The binder covers a surface of the target made up of a short strand with the loop leading into it, one face of a helix, and the C-terminal tail. The target is a DUF4258 domain-containing protein from Candidatus Bathyarchaeota archaeon, possibly a single domain of it, and the binder is an antibody Fv. All structures and effects described here are predictions from a structural model and have not been verified by experiment.

Target sequence: MKERGIGIEDLRRVFENPIFRFYDVSSRAEVTIGESILYDLKIFLVVIFRRKDDCLHIITIYPIRNVREEVERKVKSGRWIQI

Starting binder: VH: DVQLQESGPSLVKPSQTLSLTCSVTGDSVSSGFWSWIRKFPGNRLEYMGYVDFGGSTYYNPSLKSRISITRDTSKNQYYLDLNSVTTEDTATYYCANLNLDYWGQGTLVTVSA VL: DIVLTQSPATLSVTPGNSVSLSCRASQSITYNLHWYQQKSHESPRLLIKAAFLLESGIPSRFSGSGSGTDFTLSINSVETEDFGMYFCQQSRQDPRTFGGGTKLEIK

Binder residues are marked HC (heavy chain) or LC (light chain) and numbered sequentially along each chain, not by an antibody scheme. Unmarked residues belong to the target. Each design is made from, and compared with, the baseline, meaning the best design up to that point.

Design 1 places tryptophan at LC Asn32, which hydrogen-bonds to the Ile19 backbone and to Gln82. This binder is predicted to bind far more weakly than the baseline, and it has no reliable docking position. A bulky indole probably neither fits the site nor replaces the amide's hydrogen bonds.

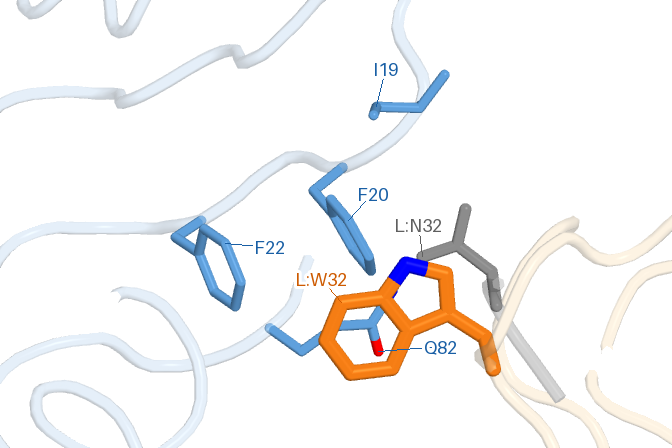
Tryptophan in place of LC Asn32 near Ile19, Phe20 and Gln82, with old side chains gray, new ones orange and target residues blue in all close-ups. These views use one predicted model apiece and draw its polar contacts as dashes; a bond that most other predictions lack is treated as absent in the text.

Design 2 has valine in place of LC Leu53, which rests against Glu72 and Val75 on the helix. The predicted affinity trails that of the baseline, and the binder's placement becomes uncertain. Valine, one carbon shorter, may not reach the helix well.

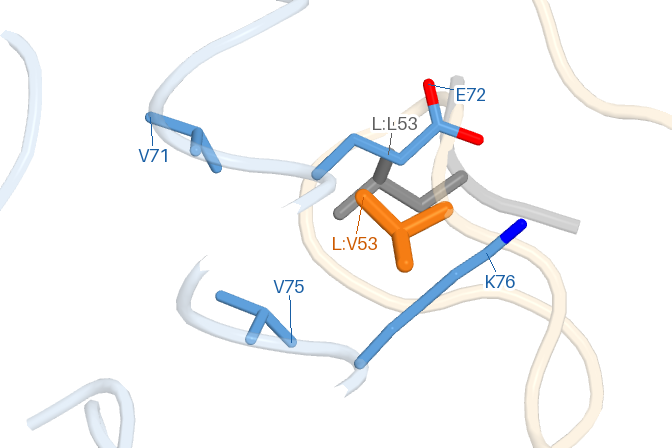
Valine in place of LC Leu53, beside Val71, Glu72, Val75 and Lys76.

Design 3 combines phenylalanine in place of LC Leu53, methionine in place of LC Ser91, which grazes Gln82 and Ile83, and tryptophan in place of LC Arg92, which lies against Pro18. The binder ends up binding worse in the model, without a well-defined orientation. The added bulk may crowd the interface, but no single mutation can be blamed.

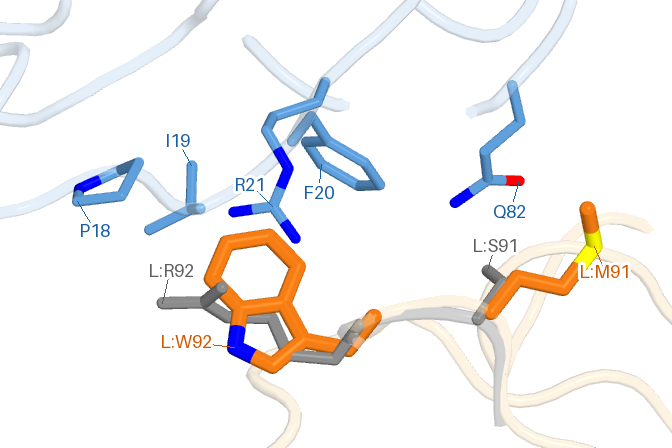
Tryptophan in place of LC Arg92 and methionine in place of LC Ser91, with Pro18 to Arg21 and Gln82.

Design 4 tests arginine in place of LC Tyr31, whose ring leans on Ile19 and Phe20. Predicted binding is far weaker than the baseline's, and the complex is poorly defined. A flexible, charged chain is probably a poor substitute for a flat ring on this hydrophobic patch.

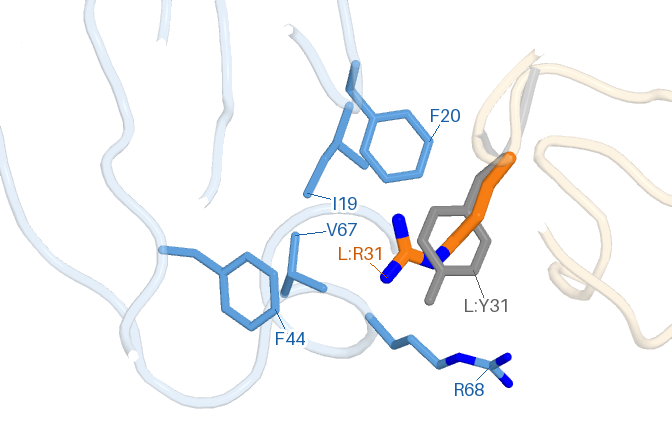
Arginine in place of LC Tyr31, overlaid on the earlier pose near Ile19, Phe20 and Arg68.

Design 5 has valine in place of LC Leu54, which makes no lasting contact with the target. The computed affinity roughly equals that of the baseline. Valine also stays clear of the target, consistent with a position outside the interface, and the mutation is not kept.

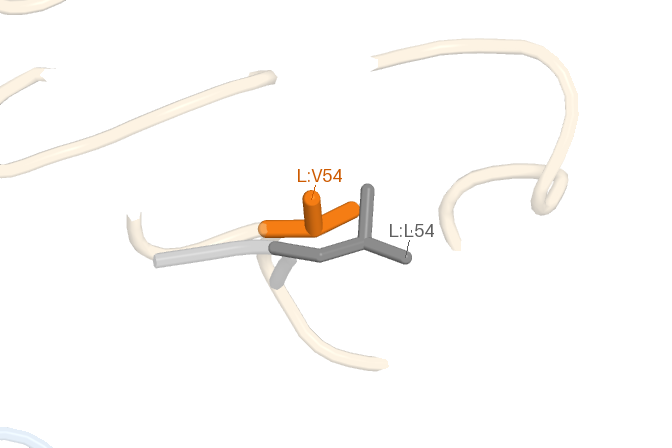
Valine in place of LC Leu54, with no target residue close enough to show.

Design 6 brings tryptophan in place of HC Phe33, which touches Ile83, tyrosine in place of the helix-facing LC Leu53, and glycine in place of LC Ser91, near the tail. The binder is expected to bind far worse, and the model cannot place it with confidence. The larger rings may fit poorly, or glycine may loosen its loop; these effects cannot be separated.

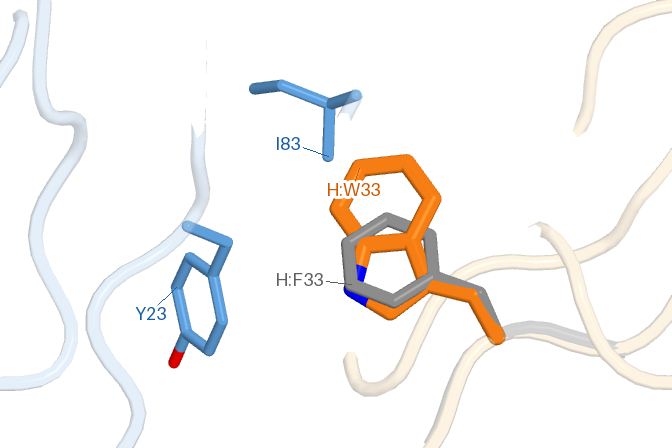
Tryptophan in place of HC Phe33, overlaid on the earlier pose with Tyr23 and Ile83.

Design 7 introduces serine in place of HC Asn99, tyrosine in place of LC Phe52, and isoleucine in place of LC Leu53. The asparagine lies against Gln82 and hydrogen-bonds to its backbone, the phenylalanine touches Phe20 and Arg68, and the leucine touches Glu72 and Val75. This binder is predicted to bind more strongly and becomes the baseline.

LC Tyr52 stays against Arg68 and adds a hydrogen bond to its backbone, while LC Ile53 spreads across Val71, Glu72, Val75 and Lys76. HC Ser99 only brushes Ile81 and Gln82. Elsewhere, LC Tyr31 reaches Arg68 and LC His34 meets Gln82. Fuller coverage of the helix plausibly explains the gain, though the mutations share the credit.

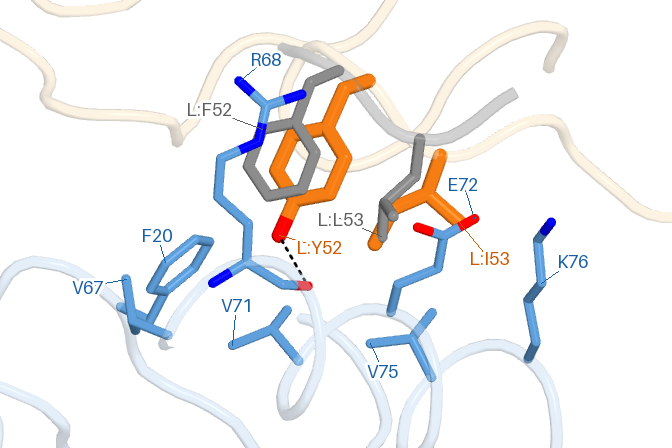
Isoleucine in place of LC Leu53 and tyrosine in place of LC Phe52, with Phe20 and helix residues including Arg68, Val71 and Val75.

Design 8 has leucine in place of LC Arg92, which now both touches Pro18 and hydrogen-bonds to its backbone. The modelled affinity about matches the baseline's. Leucine makes only glancing contact with Pro18, Ile19 and Arg21, so the arginine's interactions appear dispensable. The baseline is unchanged.

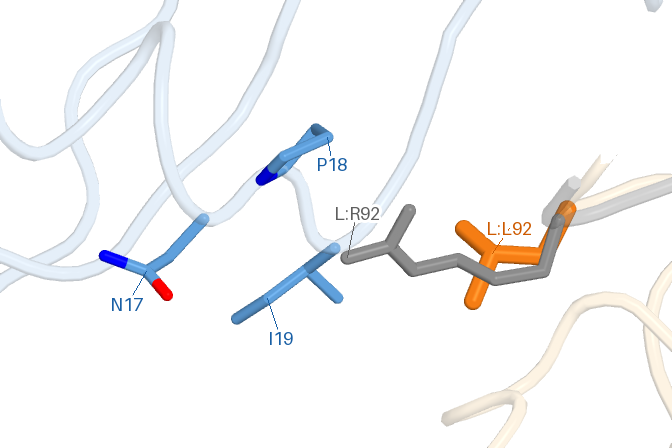
Leucine in place of LC Arg92, beside Asn17, Pro18 and Ile19.

Design 9 puts glutamate in place of LC Tyr31, leucine in place of LC Tyr52, and valine in place of LC Ile53. Together the old residues cover Ile19, Phe20 and the helix from Arg68 to Lys76. The binder comes out far worse in the prediction, with no dependable binding mode. Losing both rings and shortening the helix contact probably strips away much of the hydrophobic packing.

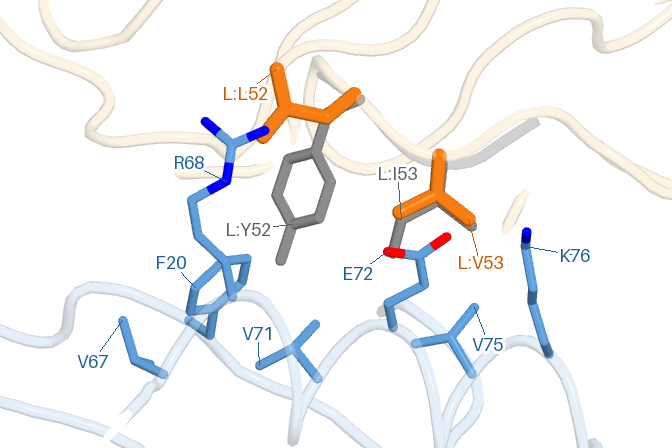
Valine in place of LC Ile53 and leucine in place of LC Tyr52, overlaid on the earlier pose with Phe20, Arg68, Val71 and Val75.

Design 10 pairs leucine in place of HC Ser99, which skims Ile81 and Gln82, with alanine in place of LC Ile53 on the helix. This binder is predicted to bind far more weakly than the baseline, and its docking is unresolved. Alanine would leave Val71 and Val75 largely uncovered, in keeping with the earlier valine result, although the leucine may also contribute.

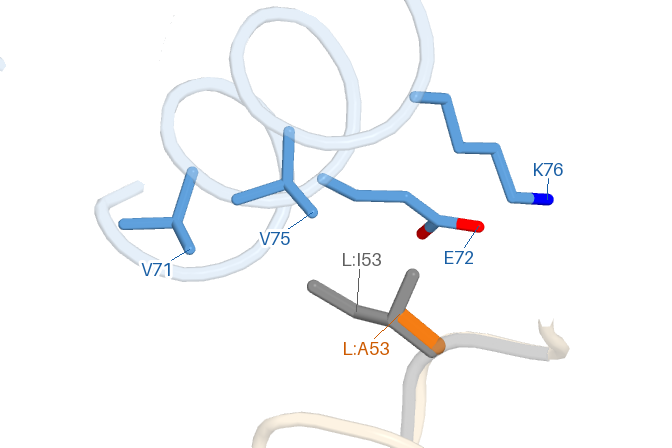
Alanine in place of LC Ile53, overlaid on the earlier pose with Val71, Glu72, Val75 and Lys76.

Design 11 has only arginine in place of LC Ile53, the contact for Val71, Glu72, Val75 and Lys76. The expected affinity falls far below the baseline's, and no trustworthy arrangement emerges. Although Glu72 offers an opposite charge, the site seems to need nonpolar packing, and Lys76 may repel the arginine.

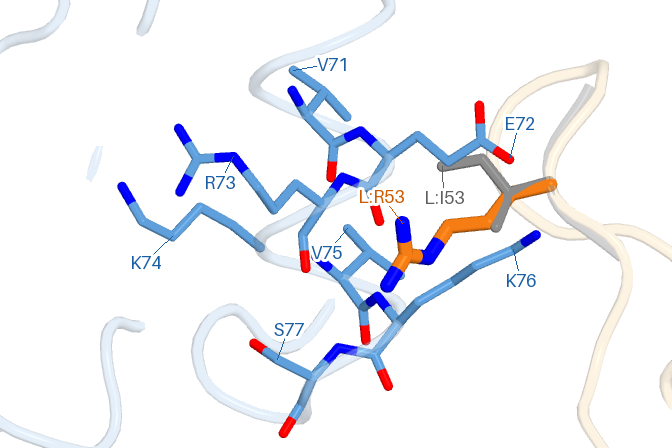
Arginine in place of LC Ile53, overlaid on the earlier pose along Val71 to Ser77.

Design 12 places leucine at LC Ser91, which lightly touches Arg21, Gln82 and Ile83. The binder ends up binding about as well as before in the model. Leucine just reaches Arg21 and Ile83, and LC Ala50 settles against Phe20. The larger side chain seems to be tolerated without adding much, and it is not retained.

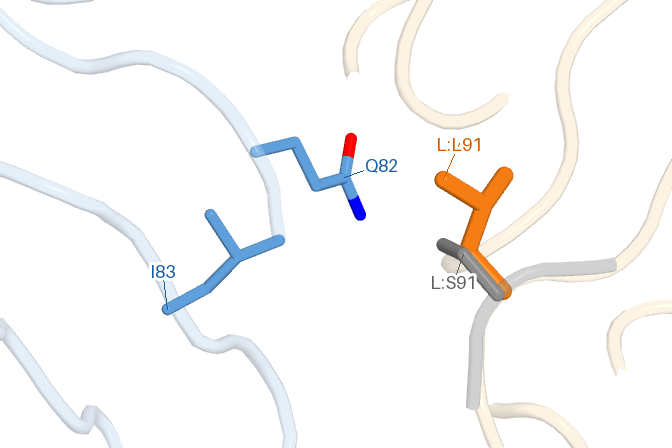
Leucine in place of LC Ser91, near Gln82 and Ile83.

Design 13 carries asparagine in place of HC Gly32, which has no persistent target contact, and isoleucine in place of HC Leu98, which sits against Ile83. Predicted binding is stronger than the baseline's, and both mutations are carried forward. HC Asn32 remains away from the target and HC Ile98 still meets Ile83, so the contacts do not explain the gain.

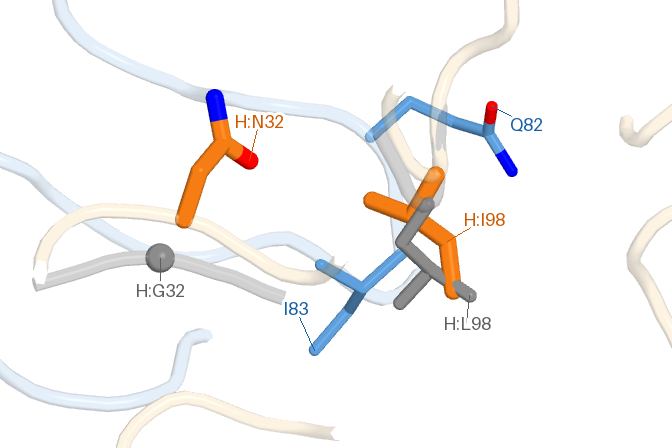
Isoleucine in place of HC Leu98 and asparagine in place of HC Gly32, with Gln82 and Ile83.

Design 14 has arginine in place of LC Lys49, a framework residue lying on Val75, tyrosine in place of LC Ala50, which grazes Phe20, and alanine in place of LC Ser91, now hydrogen-bonded to Gln82. The computed affinity trails that of the baseline.

LC Arg49 hydrogen-bonds to Gln82, as HC Ser99 does to that residue's backbone. LC Tyr50 contacts Phe20, Phe22 and Gln82 and bonds to the Arg21 backbone. However, LC Lys49's packing on Val75 is gone, LC Ala91 holds no steady contact, and LC Asn32 loses its bond to the Ile19 backbone. The new interactions apparently do not make up for those displaced.

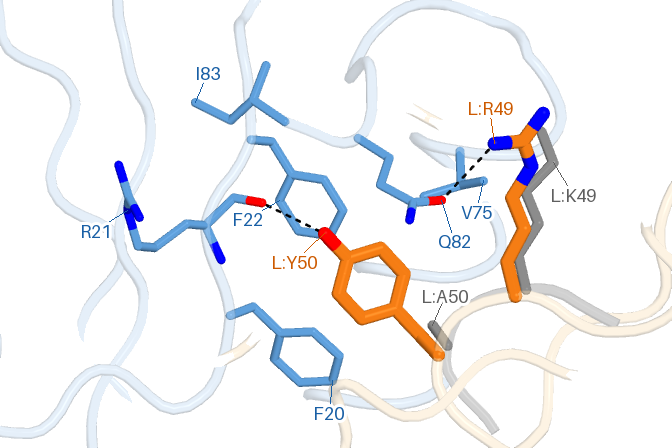
Tyrosine in place of LC Ala50 and arginine in place of LC Lys49, with Phe20, Arg21, Phe22, Val75 and Gln82.

Design 15 has glycine in place of LC Thr30, which touches Ile19 and hydrogen-bonds to its backbone. The binder is predicted to bind better and becomes the baseline. Glycine itself hardly meets Pro18 and Ile19, but LC Tyr31 gains a backbone-to-backbone hydrogen bond with Ile19, and LC Asn32 bonds to the Pro18 backbone and rests on Phe20. The bonds from LC Ser91 to Gln82 and from LC Arg92 to the Pro18 backbone are lost. Removing the side chain probably lets CDR-L1 settle closer to the strand.

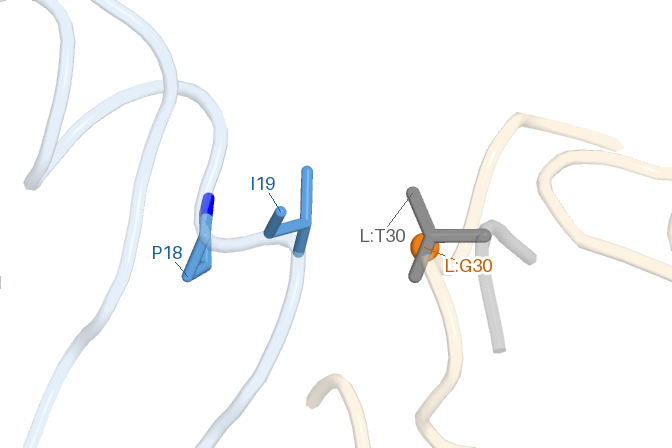
Glycine in place of LC Thr30, beside Pro18 and Ile19.

Design 16 tests lysine in place of LC Arg96, which lies against Ile83 and hydrogen-bonds to its backbone but also sits near the like-charged Arg21. This binder is expected to bind more strongly than the baseline, and the mutation is kept. Lysine preserves both interactions with Ile83 without the close approach to Arg21. Reduced repulsion is the likely benefit, despite lost hydrogen bonds between LC Asn32 and Pro18 and between LC Arg92 and Arg21.

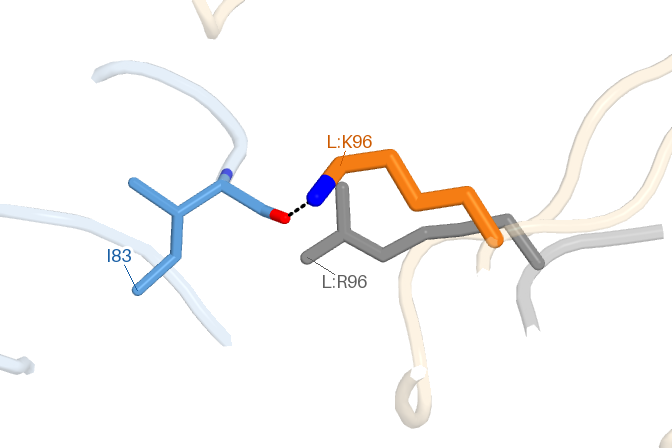
Lysine in place of LC Arg96, next to Ile83.

Design 17 combines leucine in place of LC Arg92, which rests on Pro18, with threonine in place of LC Asp94, which skims Arg21. The predicted affinity exceeds that of the baseline, and both mutations are adopted. LC Leu92 lies against Pro18 and its backbone bonds to Arg21, while LC Thr94 remains peripheral. Gln82 gains packing from LC Ser91 and a hydrogen bond from LC Lys96, but loses its bond to LC His34; the LC Ser91 backbone also releases Arg21. Leucine alone was neutral in design 8, so the gain may come from the threonine, the pairing or the intervening mutations.

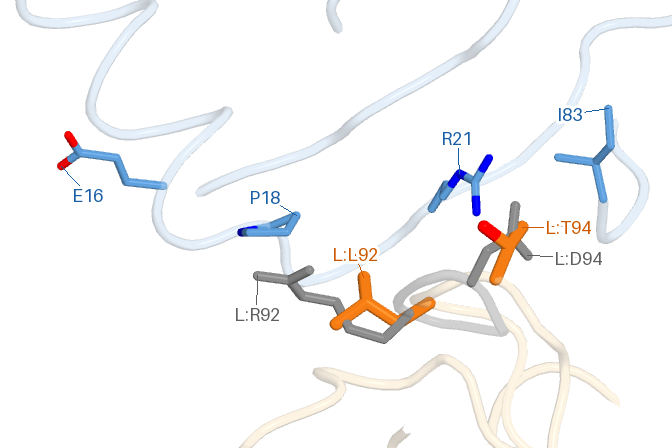
Leucine in place of LC Arg92 and threonine in place of LC Asp94, with Glu16, Pro18, Arg21 and Ile83.

Design 18 has glutamine in place of LC Tyr31, which covers Ile19 and Phe20 and pairs with the Ile19 backbone, and tyrosine in place of LC Ser91, which abuts Gln82. The binder ends up binding far worse in the model. Neither new residue keeps a stable contact, and Gln82 loses its hydrogen bonds with HC Ser99, LC Tyr36 and LC Gln89. Loss of the ring on the strand, crowding at the tail, or both probably dislodge the binder.

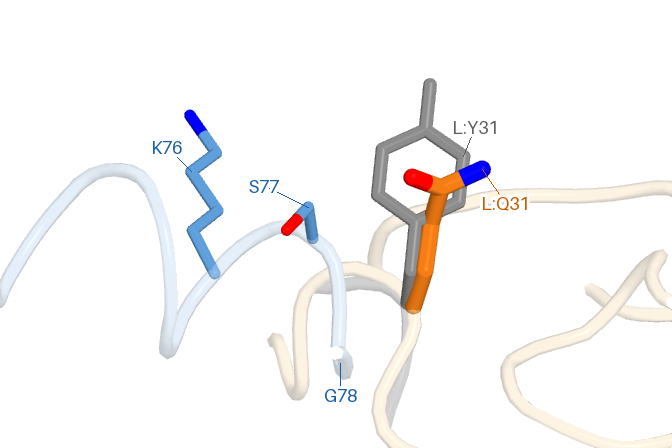
Glutamine in place of LC Tyr31, with the previous binder overlaid on the new pose near Lys76, Ser77 and Gly78.

Design 17 is the best overall, with a confidently modelled interface and predicted binding far stronger than that of the starting binder. It carries HC Asn32, Ile98 and Ser99, together with LC Gly30, Tyr52, Ile53, Leu92, Thr94 and Lys96.

Final binder: VH: DVQLQESGPSLVKPSQTLSLTCSVTGDSVSSNFWSWIRKFPGNRLEYMGYVDFGGSTYYNPSLKSRISITRDTSKNQYYLDLNSVTTEDTATYYCANISLDYWGQGTLVTVSA VL: DIVLTQSPATLSVTPGNSVSLSCRASQSIGYNLHWYQQKSHESPRLLIKAAYILESGIPSRFSGSGSGTDFTLSINSVETEDFGMYFCQQSLQTPKTFGGGTKLEIK

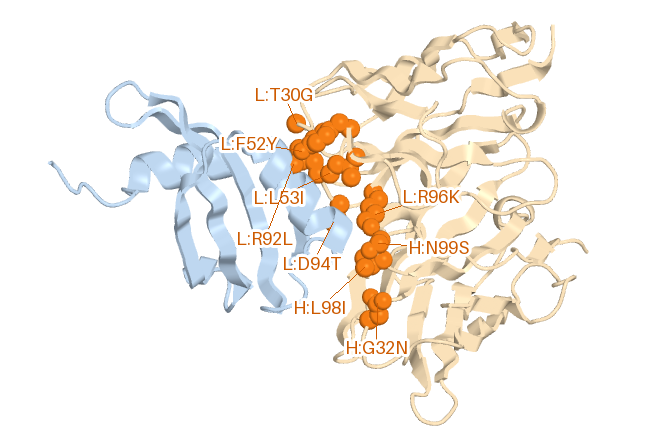
The final complex, with the target pale blue, the binder pale orange and side chains that differ from the start as orange spheres.

On the strand, the predictions favor an aromatic ring at LC 31 over Ile19 and Phe20, a small amide at LC 32 bonding to the target backbone, and glycine at LC 30. On the helix, they favor tyrosine at LC 52 against Arg68 and a medium-sized aliphatic residue at LC 53, with isoleucine in the best design and LC Lys49 alongside on Val75.

At the tail, the favored arrangement surrounds Gln82 with hydrogen-bonding partners (LC Tyr36, LC Gln89, LC Lys96 and the HC Ser99 backbone) and Ile83 with nonpolar packing from HC Phe33 and HC Ile98. HC Phe33 and HC Phe53 also cover Tyr23, though their individual contributions are untested. Lysine is preferred to arginine at LC 96, near Arg21, whereas LC 54, 91 and 92 tolerate some variation.

The predictions argue against tryptophan at LC 32, arginine at LC 31 or 53, and a shorter side chain at LC 53. Glutamate or glutamine at LC 31 and aromatic rings at LC 50, 53 or 91 also appear only in designs predicted to bind more weakly, though always alongside other mutations.